# Side-chain substitutions in a minibinder for a Pedobacter receiver domain

The site poses a mixed chemical problem: a binder must cover exposed hydrophobic side chains on a helix while accommodating the lysines and polar residues around them. The target is the receiver component of a two-component response regulator from Pedobacter sp. BAL39, and the binder has 85 residues. All structures and effects on binding reported here come from computation rather than experiment.

Target sequence: MMEKVIQILLIEDDLINRFIFRKIAAQINIPTHIVECYNGQSAMDYLNSCKDVQEKIPDILFVDLNMPLMNGWEFIAELPKLGISKPILQYILTSSISPDDMDRYDSIIPKLEEYLVKPISKQKLASIIDLVNFSL

Starting binder: NNYFTDKDFDDALDVIALLLFRASQAAKKGEIELVIRVLKKAKEYIEIQIKKVREAGNLGNKEHWIKIFNEYYEFAEEQLKKAEQ

In silico complex, binder last:
Amino acid sequence: MMEKVIQILLIEDDLINRFIFRKIAAQINIPTHIVECYNGQSAMDYLNSCKDVQEKIPDILFVDLNMPLMNGWEFIAELPKLGISKPILQYILTSSISPDDMDRYDSIIPKLEEYLVKPISKQKLASIIDLVNFSL
Amino acid sequence: NNYFTDKDFDDALDVIALLLFRASQAAKKGEIELVIRVLKKAKEYIEIQIKKVREAGNLGNKEHWIKIFNEYYEFAEEQLKKAEQ
């Protein structure tokens, strides 16, 4: 039986936070495939490499704001330049609760789905995955 | 008399995730003694959960929960060893 596997891109440089995310995702009964990138640049390289392979393009993206090399805000600004036509639901997942980051989120284009503070709960991740799964 | 449900263990995983996240934040600040204390607390809490799984009278998926809690325990132990050198 061929079921759609939800494609997730996680952009997170911290080993512990990547472990947490994988384990929470594994508890959800909807099949997911998680690609982990450690900074914005490697995420851009990955997306550029898979942009012509529809099933590899992420359905959902989680990006940390505080990353080396290319930070989360820089990544968000660069993503549209790849010209990916498949919709990607974009979430911030970060430890930052600074008013400046929150104000920027409220005012920024392109539209982001939600500002999430680490760690993501199982209930929140399940609801995000359900949203995508029911849209397919 | 030991009644534990899947939800009890799902809730316990949320607590473990929070403890691991706190260890990550402490490590980023260079607070190594706090990293060690938090990781030790995480291991103790996981051991308690494993005991609860073994004692649960109505739990049909004990091997599933034992595997999951052991994975978290082993990860916490690896991070603790790194913090202790």
């Amino acid at each position: 039986m061929m079921e759609k596997v939800i494609q997730i891109l996680l952009i997170e440089d911290d080993l512990i936070n990547r472990f947490i995310f994988r384990k929470i995702a594994a508890q959800i009964n909807i099949p997911t495939h998680i690609v982990e990138c450690y900074n914005g640049q490697s995420a851009m390289d990955y997306l550029n490499s898979c942009k012509d392979v529809q099933e590899k393009i992420p359905d959902i993206l989680f990006v940390d704001l505080n990353m080396p090399l290319m930070n989360g805000w820089e990544f968000i600004a660069e993503l549209p330049k790849l010209g990916i036509s498949k919709p990607i639901l974009q979430y911030i997942l970060t430890s930052s609760i600074s008013p400046d980051d929150m104000d920027r989120y409220d005012s920024i284009i392109p539209k982001l789905e939600e500002y999430l503070v680490k760690p993501i709960s199982k209930q929140k991740l399940a609801s995000i995955i359900d949203l995508v799964n029911f849209s397919l | 008399n030991n009644y534990f449900t899947d939800k009890d263990f799902d809730d316990a995983l949320d607590v473990i995730a929070l403890l691991l996240f706190r260890a990550s934040q402490a490590a980023k600040k260079g607070e190594i003694e706090l990293v060690i204390r938090v990781l030790k607390k995480a291991k103790e809490y996981i051991e308690i959960q494993i005991k609860k799984v073994r004692e649960a009278g109505n739990l049909g998926n004990k091997e599933h929960w034992i595997k999951i809690f052991n994975e978290y325990y082993e990860f916490a132990e690896e991070q603790l060893k790194k913090a202790e050198q």

The starting binder engages through helices 1 and 3. Its L20, Y72, F75 and Q79 cover the target's helical patch of L15, I16, F19 and I20. Binder F21 reaches target N17 and loop residues S95, K118 and P119, while binder D10 and E71 form salt bridges with target K122 and K23, respectively.

Every substitution is in the binder. Each design is compared with the parent sequence, meaning the best design up to that point.

## 1. F21W and F75M

For predicted binding, F21W with F75M is strongly detrimental. In the parent sequence, F21 rests against target N17, S95, K118 and P119, and F75 covers target L15, I16 and F19. The variant has no reliable bound arrangement. Tryptophan may crowd the loops, or flexible methionine may substitute poorly for a flat ring; this design cannot separate the two.

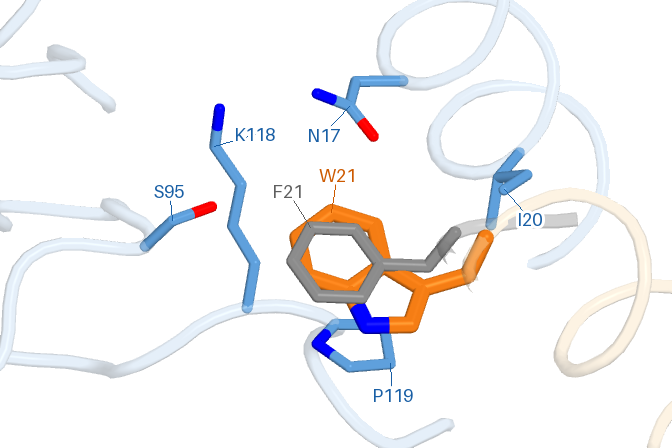
F21W near target N17, I20, S95, K118 and P119, with the old side chain gray, the new one orange and target residues blue. Here and below, any dashes link polar atoms that lie close in one sampled model; the text counts only contacts that most of the models share.

## 2. L18F and F21Y

Adding L18F and F21Y should leave binding about the same. On helix 1, L18 only grazes target P119, and F18 makes no lasting contact. Y21 keeps target K118 and P119 but loses N17 and S95, so its added hydroxyl finds no partner on the target. Neither substitution is retained.

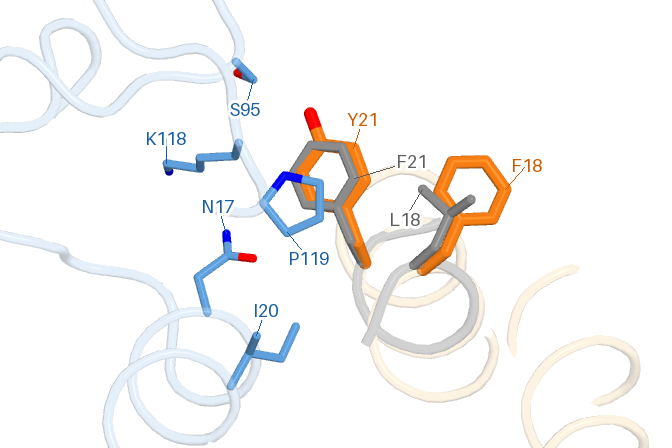
F21Y and L18F with target N17, I20, S95, K118 and P119.

## 3. E71K and Q79R

E71K with Q79R against the parent sequence gives a large predicted advantage to the parent. On helix 3, E71 pairs with target K23 and Q79 lies against target I16; the variant cannot be placed with confidence. Charge reversal beside K23 plausibly turns attraction into repulsion, although arginine next to hydrophobic I16 may also contribute.

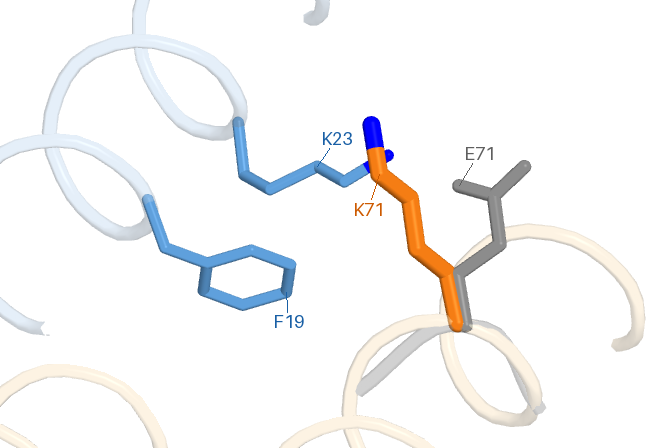
E71K near target F19 and K23, with the variant overlaid on the earlier design's pose.

## 4. D10E and L18E

Next to the parent sequence, the D10E/L18E variant is predicted to bind about equally well. E10 preserves the salt bridge that D10 makes with target K122, suggesting that either acid can reach this flexible lysine. E18, like leucine, only brushes target P119. The parent is kept.

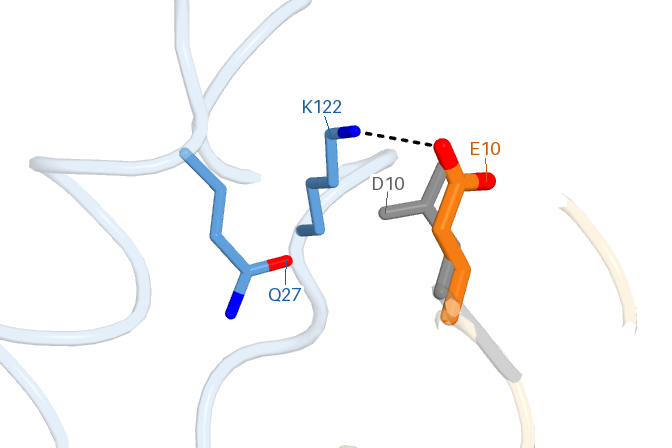
D10E with target Q27 and K122.

## 5. F75M and Q79W

The F75M/Q79W variant is expected to be a far weaker binder than its parent. F75 and Q79 both contact target I16, with F75 also spanning L15 and F19, and their replacement leaves no dependable model of the complex. F75M is shared with design 1, which points toward the lost ring, though the bulk of W79 could matter too.

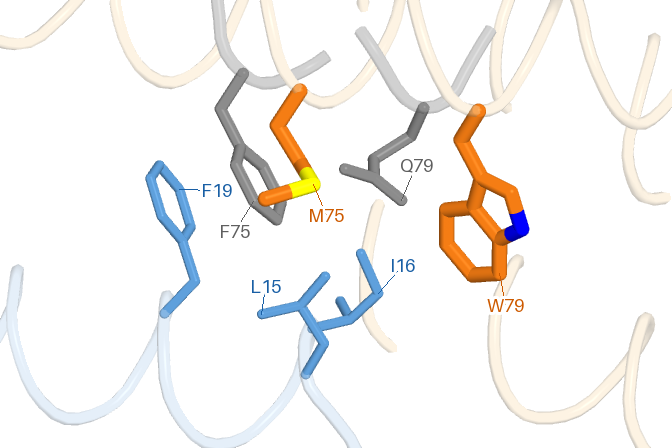
F75M and Q79W with target L15, I16 and F19.

## 6. D10E and F75L

In terms of modelled binding, D10E with F75L is highly unfavorable. The parent's contacts, D10 with target K122 and F75 with the hydrophobic patch, give way to an uncertain placement. Because D10E is tolerated in design 4, F75L is the likely cause. Hydrophobicity alone appears insufficient here, perhaps because leucine lacks the breadth of phenylalanine.

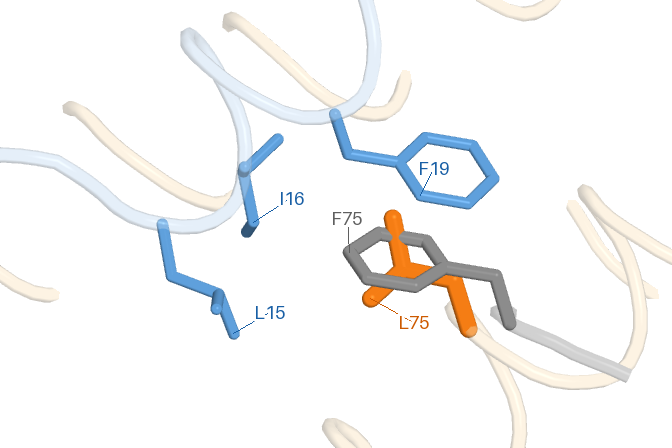
F75L with target L15, I16 and F19.

## 7. L18Q and F21H

Introducing L18Q and F21H should make binding tighter. Q18 settles against target P119, which leucine only grazes. H21 keeps the ring contacts with target K118 and P119 and forms hydrogen bonds to N17 and S95, where phenylalanine merely packs. A compact ring with polar nitrogens seems suited to this partly polar recess, although neither substitution is tested alone. Both enter the parent sequence.

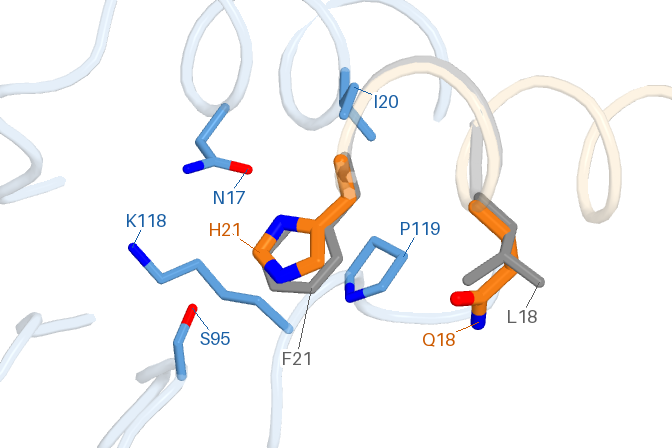
F21H and L18Q with target N17, I20, S95, K118 and P119.

## 8. A17F and F75N

Between the A17F/F75N variant and the new parent sequence, the prediction heavily favors the parent. A17, on helix 1, sits against target P119, while F75 covers target L15, I16 and F19. No trustworthy complex emerges for the variant. A large ring may not fit where alanine does, and small, polar asparagine is probably a poor cover for the hydrophobic patch.

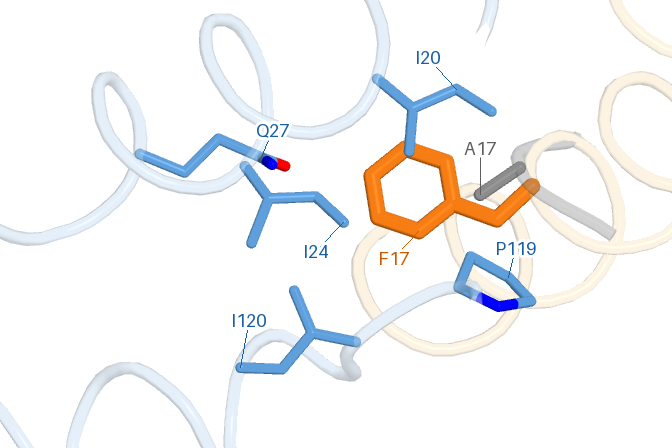
A17F near target I20, I24, Q27, P119 and I120, with the variant overlaid on the earlier design's pose.

## 9. Q18D and F75K

Relative to its parent, the Q18D/F75K variant is predicted to bind much worse. Q18 contacts target P119 in the parent, but the variant has no well-defined binding position. Position 18 accepts an acid in design 4, so suspicion falls mainly on F75K, which puts a charge where a ring meets target L15, I16 and F19.

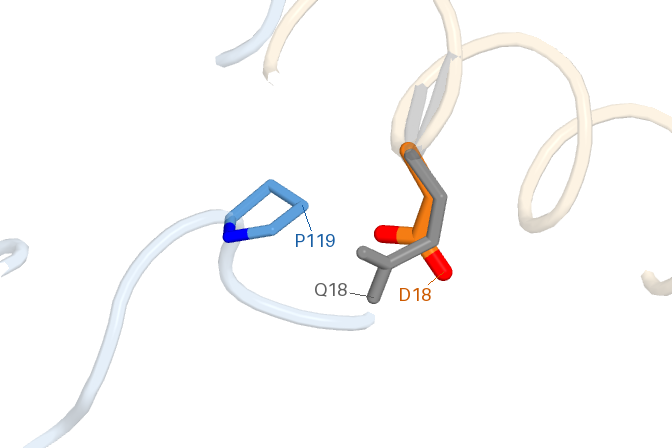
Q18D near target P119, with the variant overlaid on the earlier design's pose.

## 10. A17L and L20A

The A17L/L20A variant is computed to be much the weaker binder. In the parent, A17 meets target P119 and L20 meets target F19 and I20; after substitution, the placement is unreliable. Moving bulk along helix 1 may create both crowding near the proline and a gap over the hydrophobic patch.

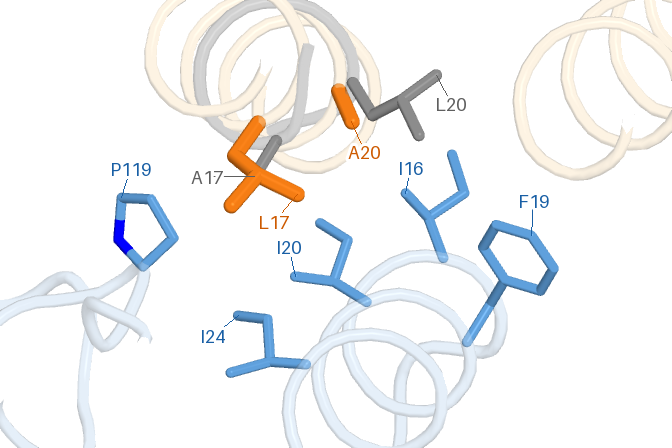
A17L and L20A with target I16, F19, I20, I24 and P119.

## 11. D10S and E71G

For predicted binding, D10S with E71G is severely detrimental. The salt bridges to target K122 and K23 both disappear: S10 only skims target Q27 and K122, and G71 scarcely reaches target F19. Lost charge pairing is the simplest explanation, though glycine may also loosen helix 3. The share of each substitution is unknown.

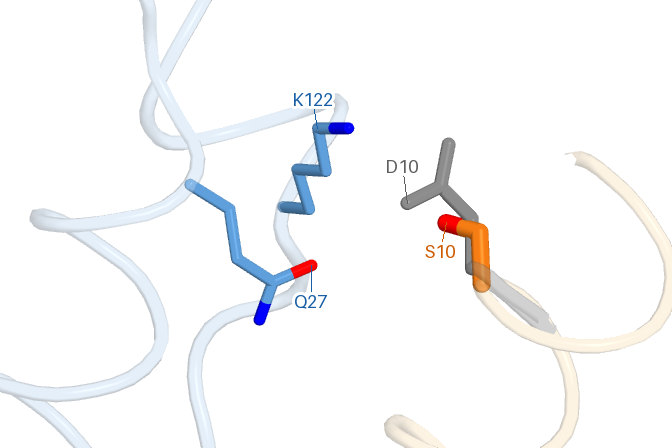
D10S with target Q27 and K122.

## 12. L13V and Q18R

Adding L13V and Q18R should make little difference to binding. On helix 1, V13 touches target Q27 as lightly as leucine does, and R18 lies against target P119 as glutamine does. Binder I68 gains contact with Q27 without an evident benefit. Position 18 appears permissive about charge, and the parent stays unchanged.

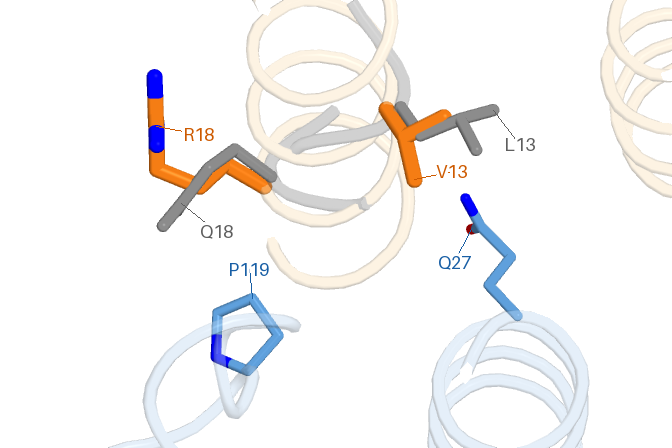
Q18R and L13V with target Q27 and P119.

## 13. Y72Q and F75D

Y72Q with F75D against the parent sequence gives the parent a wide predicted lead. Y72 packs against target F19 and K23, and F75 meets F19 along with L15 and I16. Without these two helix 3 rings, no credible bound position is found. Polar replacements probably cover this surface poorly, but the role of Y72 is not isolated.

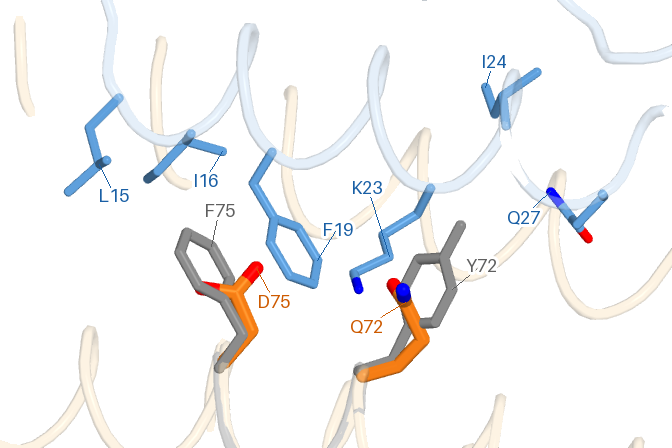
Y72Q and F75D near target L15, I16, F19, K23, I24 and Q27, with the variant overlaid on the earlier design's pose.

## 14. L13V and E71D

Compared with its parent, the L13V/E71D variant is expected to bind about as well. D71 retains both the packing and the salt bridge with target K23. V13 stays marginal, brushing target I24 as well as Q27, and binder I68 again meets Q27. Together with designs 3 and 11, this suggests that charge matters more than length at position 71. The parent is kept.

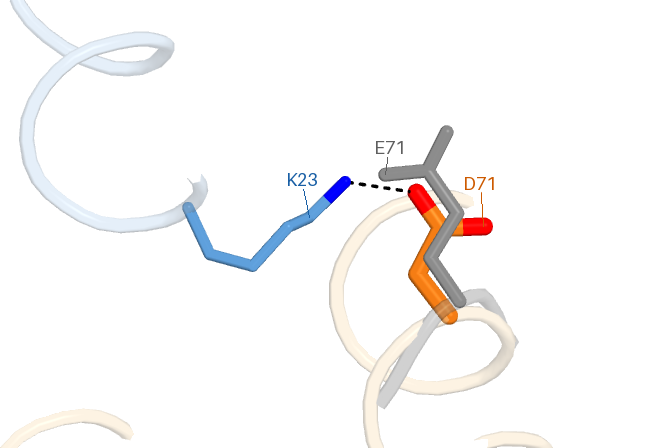
E71D with target K23.

## 15. D14Q and I68V

The D14Q/I68V variant is predicted to be a stronger binder than its parent. Binder D14 only grazes target S121 and K122, whereas the longer, neutral Q14 packs against S121. On helix 3, V68 makes fuller contact with target Q27 than isoleucine does, and binder H64 gains a hydrogen bond to Q27. The smaller valine may permit a closer approach, but the gain belongs to the pair. Both substitutions are carried forward.

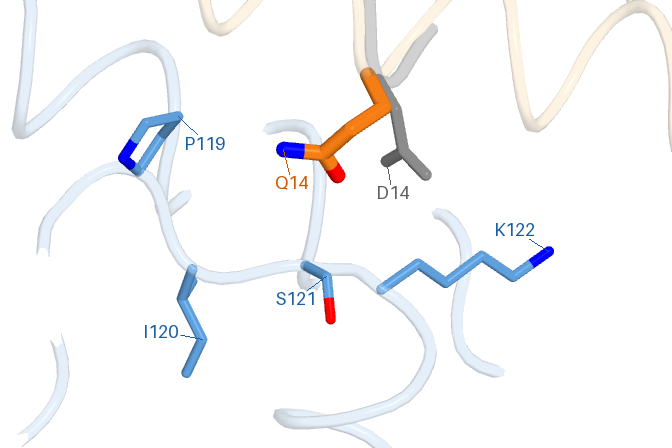
Binder D14Q with target P119, I120, S121 and K122.

## 16. S24A and N70Q

In terms of modelled binding, S24A with N70Q is detrimental. On helix 1, A24 keeps contact with target I16 but cannot make serine's hydrogen bonds to target D14 and N17. Binder H21 now only packs against target S95, losing that hydrogen bond, and binder K28 moves away from target D14 and the like-charged K118. Position 70 makes no persistent target contact in either form, so the missing hydroxyl is the likelier cause.

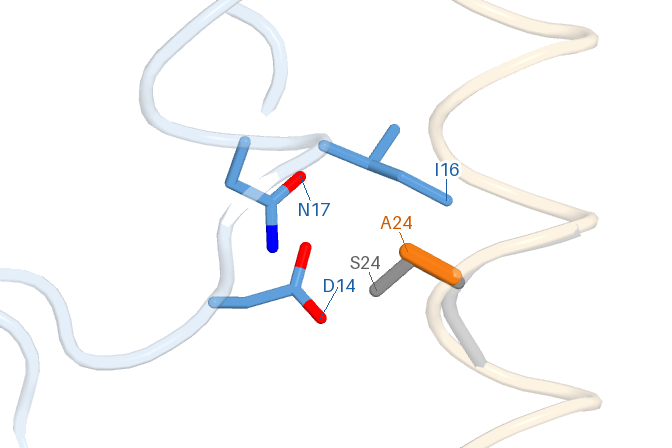
S24A with target D14, I16 and N17.

## 17. F75V and K82R

Introducing F75V and K82R should make binding far weaker. V75 reaches only target F19, giving up L15 and I16, and R82 loses lysine's faint contact with target L15. Helix 1 contacts also shift: L20 leaves target F19 and I20, and L13 leaves target Q27. New contacts from binder A17 to target I20, Q25 to target S95 (a hydrogen bond) and K28 to target D14 (a salt bridge) do not compensate. Valine appears too small to span the patch.

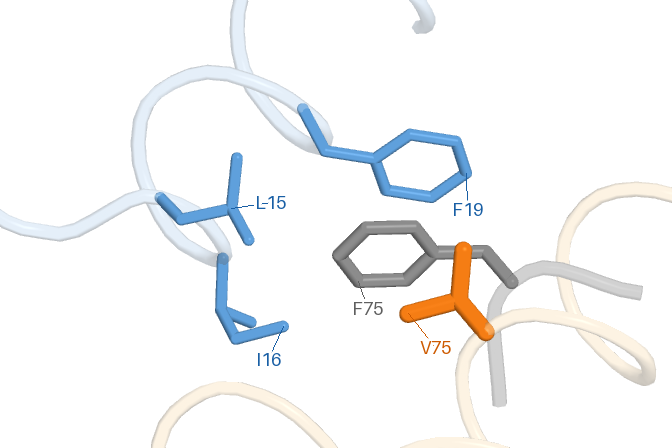
F75V with target L15, I16 and F19.

## Final design and requirements of the site

Design 15 is the best overall, carrying D14Q, L18Q, F21H and I68V. Its interface is modelled with confidence, and it is predicted to bind far better than the starting sequence.

Final binder: NNYFTDKDFDDALQVIAQLLHRASQAAKKGEIELVIRVLKKAKEYIEIQIKKVREAGNLGNKEHWIKVFNEYYEFAEEQLKKAEQ

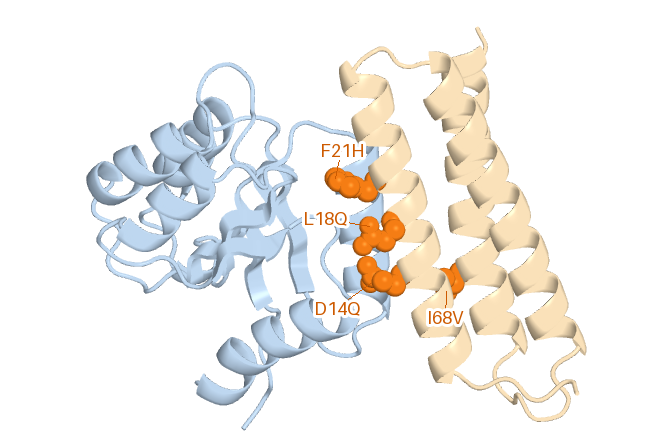
The final complex, with the target pale blue, the binder pale orange and side chains that differ from the start as orange spheres.

The predictions favor a broad hydrophobic cover for target L15, I16, F19 and I20, supplied by binder F75 with L20, Y72 and Q79. Every design replacing F75 fares far worse, although each also carries a second substitution. On either side, they favor acids at binder positions 10 and 71, facing target K122 and K23; aspartate and glutamate both serve.

Near target D14, N17 and S95, the predictions favor compact hydrogen-bonding side chains, namely binder H21 and S24. At the margins, binder Q14 against target S121 and V68 against target Q27 are favored as a pair, while positions 13 and 18 tolerate some variation.

The changes to avoid, on this paired evidence, are loss of the ring at binder position 75, removal or reversal of the acidic charges, added bulk at position 17, truncation of L20 and loss of the S24 hydroxyl.